Biochemist: This site on the single-stranded DNA-binding protein from Cryobacterium mixes greasy side chains, charged groups and open stretches of backbone. How can a nanobody cover the greasy parts while compensating the polar ones for the water they lose?

The target sequence is: MTLHTQQSLSGFIASDPQQSVTENGETRFYVRVGQPHFRREDSGSFTVLEPSFHDLVAYRATADRALTRFAKGDSFVAEGYVRNFQFERDGEVVNREEFVAKKIGHDLARTNYDVDRTRRAVAGTERDALAAQKAVLLEAEHARAGSAVLGM

The starting nanobody is: AVQLQASGGGFVQPGGSLRLSCAASGFTISTYDFGWFRQAPGKEREFVSYITARLGTTYYADSVKGRFTISRDNSKNTVYLQMNSLRAEDTATYYCAKASGNLYIGSVESYSYWGQGTQVTVSS

Predicted complex (target, then binder):
């Protein structure tokens, strides 16, 4: 069994995220992304060159979460693949490529964030079986602010 | 309060020199990257130079390389831009900014806090 790898892409978000829907009703996330380029000088300094710009897309659950979690200027790392396709515009064949992100995250080294390690609560009540188990008696605030206690 | 104060601008003839200072207060600069930008009237703010905190690696726009030098002095909590061989096209308001850690240092979106500008005018 060998180590399985996929292509990666890193850079920055260069446009506001756009949402669309595929023919199959799946959520689509689209952004322009930029890759910075530098020339190292003999002095050890760098000259900043123009970035290159590319299309990045994601689908389904990845798209749903990305639409509210990425903004122009954010640094990212994505795992996925390059997709090439052609279409006709004004009588000419146009070749396009895009990176299809299967996974996308904020670049850890370039982003200040905290990781929330609590599990997403399943809708459900803290109802003790009253029918009903004995009741360890949770006497405060029972029916009201059903308190999800954050904790591990 | 967190502040960045840019100073050292002025009037200078072509070929002259100026040193800009960016003094920080309310925080210590030693762990942050910094950039200089400039803005001429009617134009967008453009990248000039950048310095990293950890290694002091320096970056320059092609238009200023070899003429401008960015530096930092953590003991004075200040970042500098030494500008030599000034040209008329260097005339602008110069701004210093604290980086947010973004990969593209040439974009204003990569900076979380901006100082007040200082005017540099190069004219015969």
């Amino acid at each position: 069994m060998t180590l399985h790898t996929q292509q990666s892409l890193s850079g920055f978000i260069a446009s506001d995220p756009q949402q669309s829907v595929t023919e199959n009703g799946e959520t689509r996330f689209y952004v322009r992304v930029g890759q910075p380029h530098f020339r190292r000088e003999d002095s050890g300094s760098f000259t900043v060159l123009e970035p290159s710009f590319h299309d990045l897309v994601a689908y389904r659950a990845t798209a749903d979460r990305a639409l509210t979690r990425f903004a122009k200027g954010d640094s990212f790392v994505a795992e996925g693949y390059v997709r090439n396709f052609q279409f006709e515009r004004d009588g000419e064949v146009v070749n396009r490529e895009e990176f299809v992100a299967k996974k996308i995250g904020h670049d850890l080294a370039r982003t200040n964030y905290d990781v929330d390690r609590t599990r997403r609560a399943v809708a459900g009540t803290e109802r003790d079986a009253l029918a009903a188990q004995k009741a360890v008696l949770l006497e405060a605030e029972h029916a009201r602010a059903g308190s999800a206690v954050l904790g591990m | 309060a967190v502040q960045l104060q840019a100073s050292g601008g002025g009037f200078v003839q072509p070929g002259g020199s100026l040193r800009l200072s960016c003094a920080a207060s309310g925080f210590t600069i030693s762990t942050y990257d910094f950039g200089w930008f400039r803005q001429a009237p009617g134009k967008e703010r453009e990248f000039v130079s950048y310095i990293t905190a950890r290694l002091g690696t320096t970056y320059y726009a092609d238009s200023v390389k070899g003429r401008f030098t960015i530096s930092r002095d953590n003991s004075k909590n200040t970042v500098y831009l030494q500008m030599n061989s000034l040209r008329a096209e260097d005339t602008a308001t110069y701004y210093c900014a604290k980086a947010s850690g973004n990969l593209y240092i040439g974009s204003v979106e990569s900076y979380s806090y901006w100082g007040q500008g200082t005017q540099v005018t190069v004219s015969s």

Structural biologist: All the structures and binding outcomes here are computed, not measured. Numbering runs sequentially along each chain, without an antibody scheme.

At the start, binder T58 and Y60 pair their backbone with the target strand carrying F46 and V48. Binder F47, T57 and Y59 lie against the patch formed by target F38, F46 and V48, while binder D62 and K65 form salt bridges with target R39 and E41, respectively. In the binder's CDR3 loop, Y104 meets target F12, P36 and P51, and I105 meets target F38 and V48.

Biochemist: With L to N at position 103, in CDR3, does the binder become less sticky toward the target?

Structural biologist: No, it is predicted to become stickier. Leucine hydrogen-bonds to target S75 through its backbone, with no steady packing for its greasy side chain. Asparagine also bonds to S75, and its amide plausibly suits these polar surroundings better. This variant becomes the best design so far.

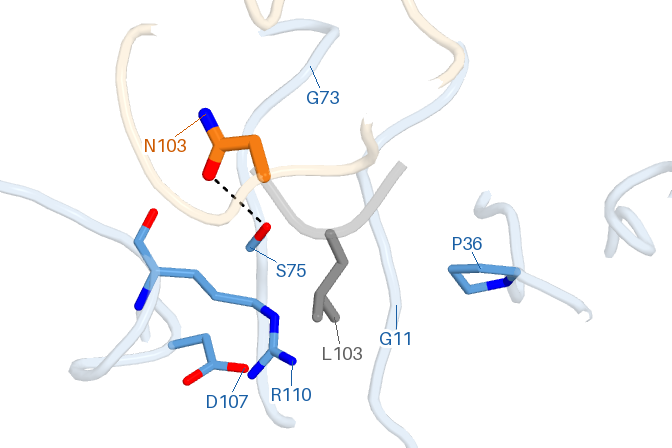
L to N at binder position 103, with the old side chain gray, the new one orange, and target residues including G73, S75 and R110 blue. Here and below, any dashes link polar atoms that lie close in one sampled model; the text counts only contacts that most of the models share.

Biochemist: Building on that, is I to L at position 105 enhancing, neutral or detrimental for affinity?

Structural biologist: Detrimental, by prediction. Here isoleucine rests against target F38, while leucine reaches both F38 and V48. Elsewhere, though, binder E109 loses its contact with target K72. The different branching may shift CDR3 at a cost that outweighs the added packing. Isoleucine stays.

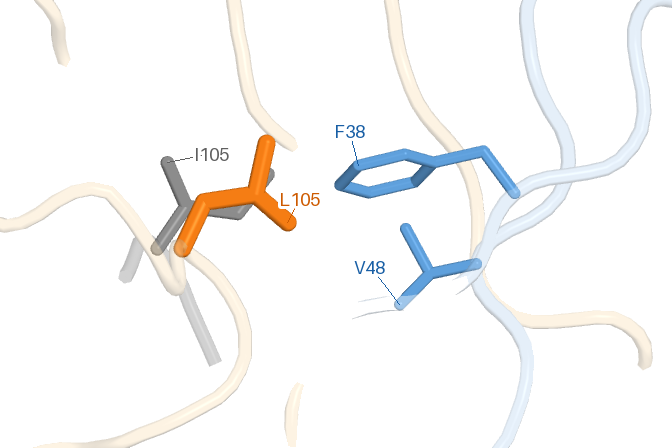
I to L at binder position 105, beside target F38 and V48.

Biochemist: Is S to M at position 107 a gain or a loss for binding?

Structural biologist: Seemingly a gain, as modelled. This CDR3 serine has no lasting partner on the target, whereas methionine lies against target F12, A14 and K72. Binder Y104 also gains a backbone hydrogen bond with target G73. A long, flexible, nonpolar side chain probably covers surface that serine cannot reach. M107 joins N103 in the best design so far.

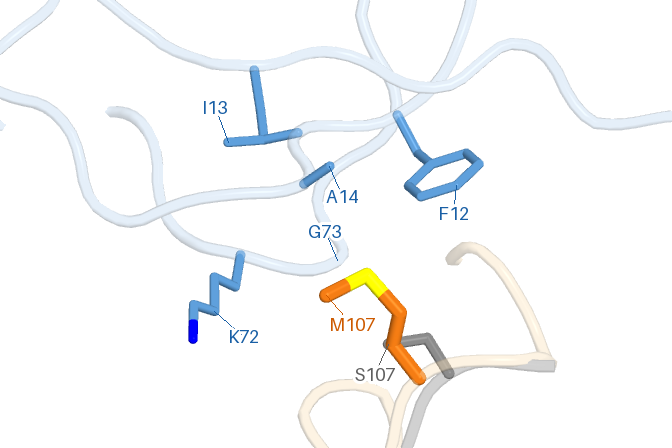
S to M at binder position 107, near target F12, A14 and K72.

Biochemist: Does S to T at position 100 strengthen the binder's hold?

Structural biologist: No, predicted binding stays roughly where it was. Serine, early in CDR3, makes no steady contact, and threonine only grazes target N112. The extra methyl group seems to have little to cover, so serine is kept.

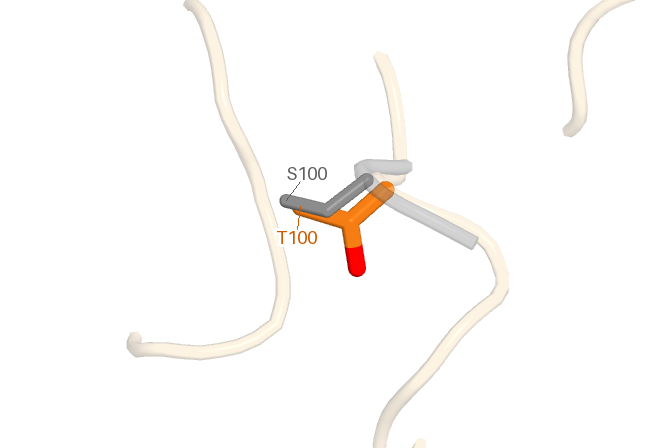
S to T at binder position 100, with no target residue close enough to draw.

Biochemist: Does Y to K at position 104 strengthen or weaken the complex?

Structural biologist: It greatly weakens the modelled complex. Tyrosine lies against target F12, P36 and P51. Lysine keeps F12 and hydrogen-bonds to the backbone of target G73, but leaves both prolines. Binder M107 and E109 also lose target K72, and new contacts from binder N103 and I105 do not compensate. A charged chain is probably a poor replacement for a broad ring on this nonpolar patch. Tyrosine stays.

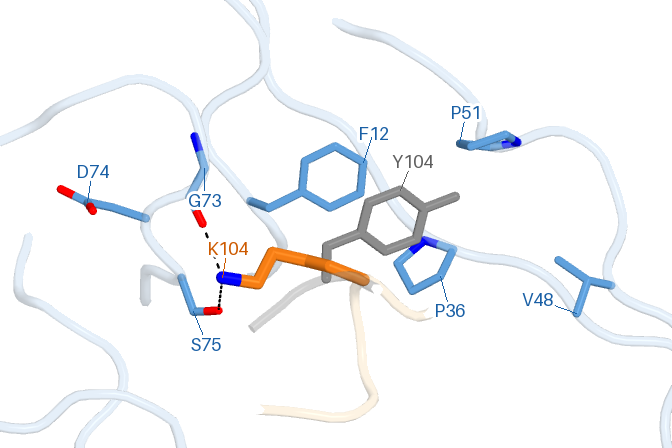
Y to K at binder position 104, with target F12, P36, P51 and G73.

Biochemist: For Y to V at position 59, in CDR2, which way does binding move?

Structural biologist: Downward: predicted binding deteriorates. Tyrosine spans target F38, F46 and V48, while valine keeps the phenylalanines and loses V48. Valine is hydrophobic too, so the missing ingredient is probably reach or a flat aromatic face. The substitution is dropped.

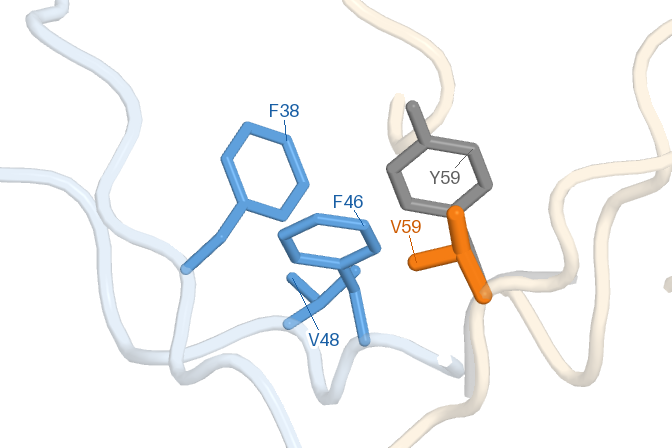
Y to V at binder position 59, beside target F38, F46 and V48.

Biochemist: With M to F at position 107, does the binder become less sticky?

Structural biologist: No, it is expected to be about equally sticky. Phenylalanine meets target F12, A14 and K72, just as methionine does. Taken with the serine result, that suggests nonpolar bulk matters here more than exact shape. The best design so far keeps methionine.

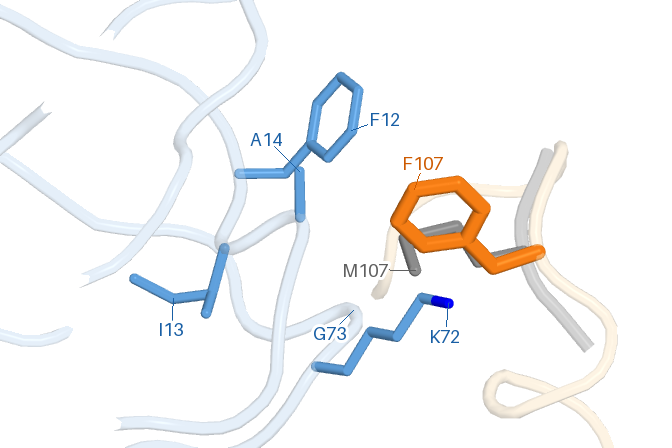
M to F at binder position 107, near target F12, A14 and K72.

Biochemist: How would you classify the effect of Y to V at position 104 on affinity?

Structural biologist: Detrimental in the prediction. Tyrosine's packing against target F12, P36 and P51 disappears, along with its backbone bond to G73, and valine merely brushes target R110. Binder N103, I105 and S110 pick up contacts with target R110, F38 and G73, respectively, without making up the loss. Valine appears too short for the patch and is not kept.

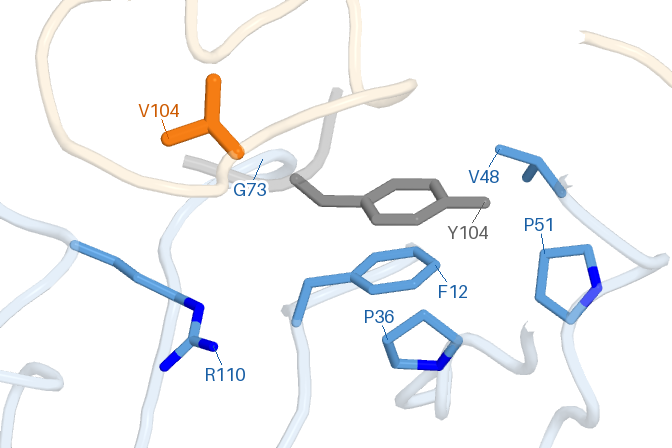
Y to V at binder position 104, with target F12, P36, P51 and R110.

Biochemist: And Y to M at position 104: a gain or a loss?

Structural biologist: A large predicted loss. Methionine touches target F12 and G73 but gives up the prolines and the backbone bond, although binder I105 gains target F38. Length and greasiness apparently cannot replace the ring. The contacts do not clearly explain why methionine fares worse than valine. Tyrosine remains.

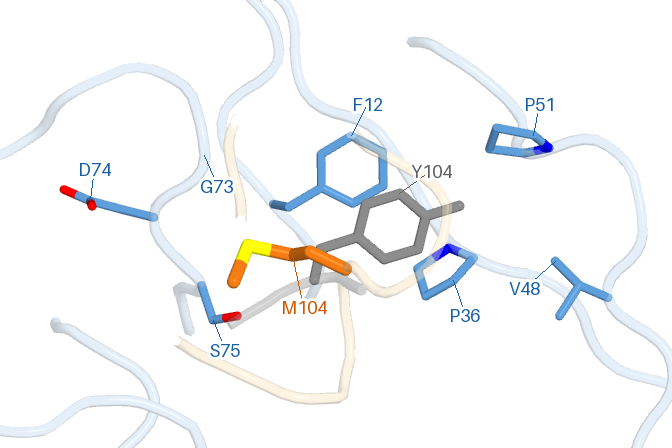
Y to M at binder position 104, with target F12, P36, P51 and G73.

Biochemist: Does N to V at position 102 tighten the binder's grip?

Structural biologist: No, computed binding is about the same. This CDR3 asparagine lightly touches target S75, R110 and T111, and valine settles against target A109 and R110. Added packing may be offset by the loss of a polar group, so the exchange looks even. Asparagine is retained.

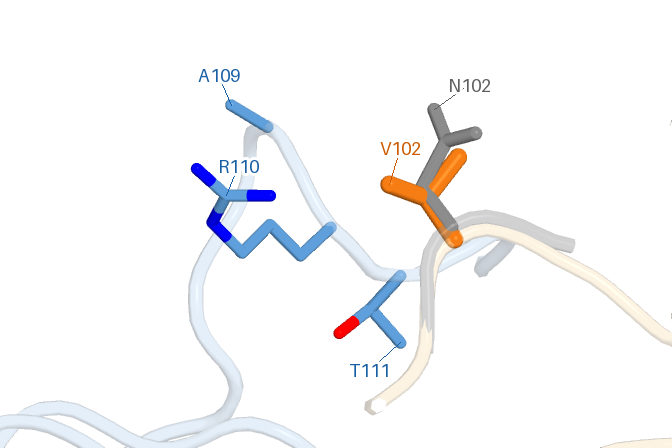
N to V at binder position 102, beside target A109, R110 and T111.

Biochemist: Do S to R at position 100 and Y to F at position 104 together strengthen or weaken the complex?

Structural biologist: They do neither, as predicted. Position 100 has no steady target contact with either residue. Phenylalanine preserves the packing against target F12, P36 and P51 and adds V48, though the backbone bond to G73 goes. That suggests the ring matters more than the hydroxyl, but neither substitution is seen alone. Neither is carried forward.

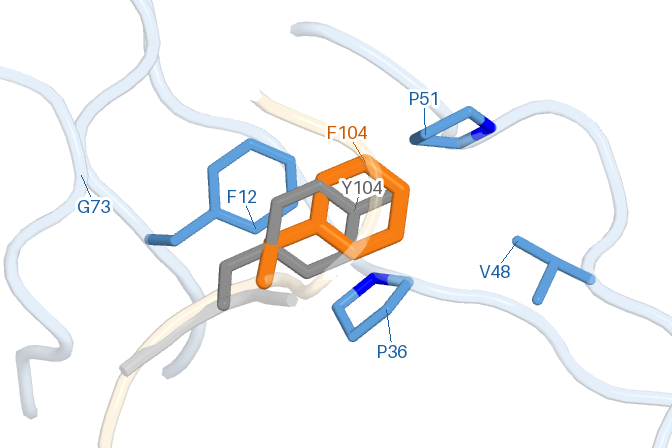
Y to F at binder position 104, with target F12, P36, V48 and P51.

Biochemist: For G to N at position 101, what is the direction of any change?

Structural biologist: There is no clear shift in predicted binding. Glycine has no lasting contact, while asparagine meets target N112, and neighbouring binder N102 gains target D74. These polar groups may be about as well served by water as by each other. Glycine stays in CDR3.

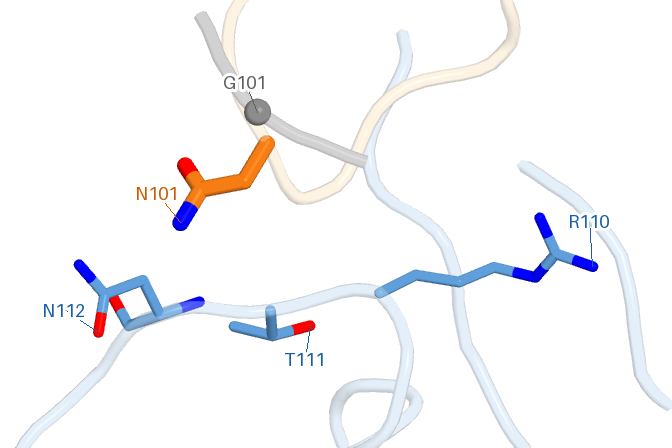
G to N at binder position 101, near target R110, T111 and N112.

Biochemist: With R to G at position 54 and N to P at position 103, is the binder less sticky?

Structural biologist: No, about equally sticky in the model. Position 54, in CDR2, has no steady target contact before or after. In the best design so far, N103 rests against target G73. Proline only skims target S75 and R110, and binder Y104 loses its backbone bond to G73. The substitutions could each be neutral or could cancel, and the pair is not adopted.

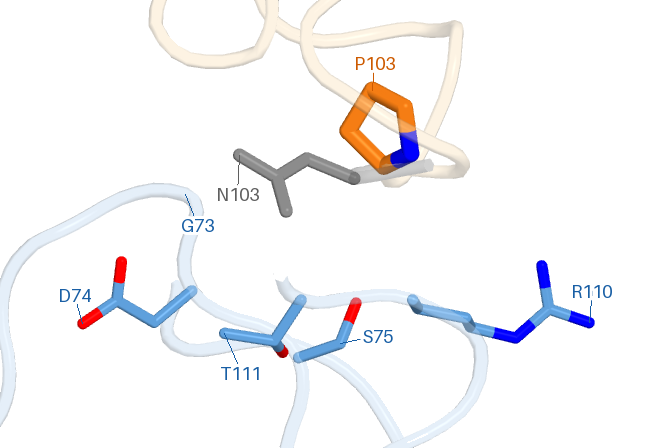
N to P at binder position 103, near target G73, S75 and R110.

Biochemist: Is S to H at position 100 enhancing, neutral or detrimental?

Structural biologist: Neutral for predicted affinity. Histidine, like serine, finds no steady partner on the target. As with threonine and arginine, the side chain seems to lie at or beyond the edge of the interface. Serine remains.

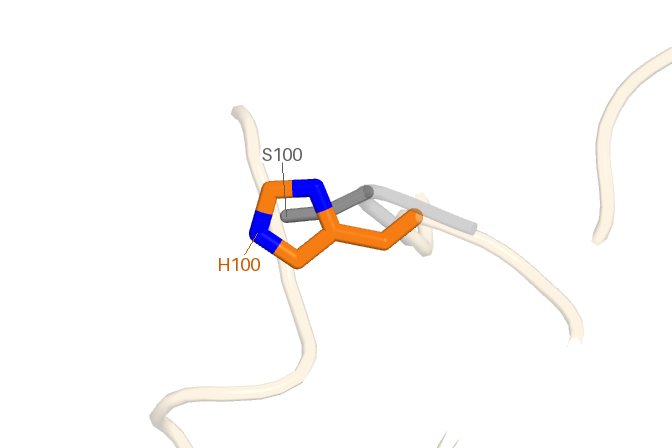
S to H at binder position 100, with no target residue near enough to show.

Biochemist: Is N to P at position 103 with I to P at position 105 a gain or a loss?

Structural biologist: A large predicted gain, and both are kept. P103 trades asparagine's packing against target G73 for light touches on G73, S75 and R110. I105 only grazes target V48 in the best design so far, whereas P105 sits against target F38. Nearby, binder N102 now hydrogen-bonds with target R110, including backbone to backbone. Binder K65 loses target T47, and binder Y104 loses its bond to target G73.

Proline restricts the backbone, so prolines flanking Y104 may hold CDR3 in a shape that presents both the ring and N102 well. P103 brings no improvement alongside G54, which hints that P105 matters, but P105 is never seen alone, so the credit belongs to the pair.

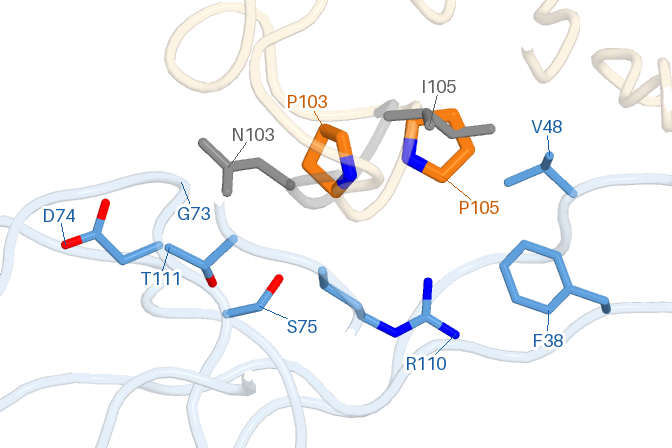
N to P at binder position 103 and I to P at position 105, with target F38, V48, G73, S75 and R110.

Biochemist: Which design comes out best overall?

Structural biologist: That variant, which carries L to P at position 103, I to P at position 105 and S to M at position 107. It is predicted to bind far better than the start, and its interface is modelled with confidence.

Its sequence is: AVQLQASGGGFVQPGGSLRLSCAASGFTISTYDFGWFRQAPGKEREFVSYITARLGTTYYADSVKGRFTISRDNSKNTVYLQMNSLRAEDTATYYCAKASGNPYPGMVESYSYWGQGTQVTVSS

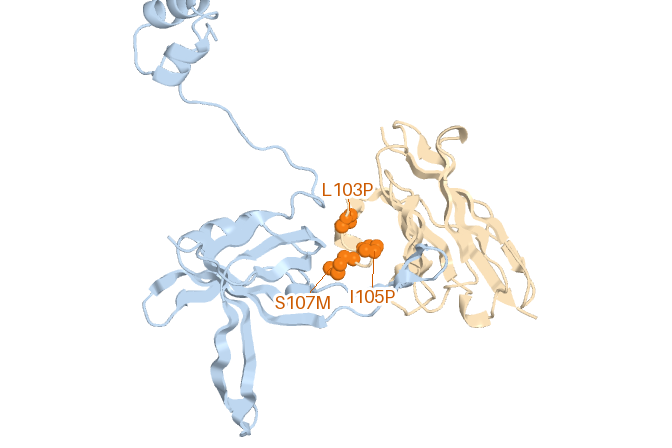
The whole final complex, with the target pale blue, the binder pale orange and the side chains that differ from the start as orange spheres.

Biochemist: So what does this target want from a binder?

Structural biologist: The predictions favor aromatic rings on its nonpolar patches: binder Y59 over target F38, F46 and V48, and tyrosine, or possibly phenylalanine, at binder position 104 against target F12, P36 and P51. They also favor a large nonpolar side chain at binder position 107, either methionine or phenylalanine, and prolines together at 103 and 105, with N102 bonding to target R110.

The best model also has binder T58 and Y60 paired with the target strand, and salt bridges from binder D62, K65 and E109 to target R39, E41 and K72, respectively, though no variant tests these directly. The substitutions seen at binder positions 100 to 102 offer little. The predictions argue against shrinking Y59 to valine, placing leucine at 105 and, above all, giving up the ring at 104.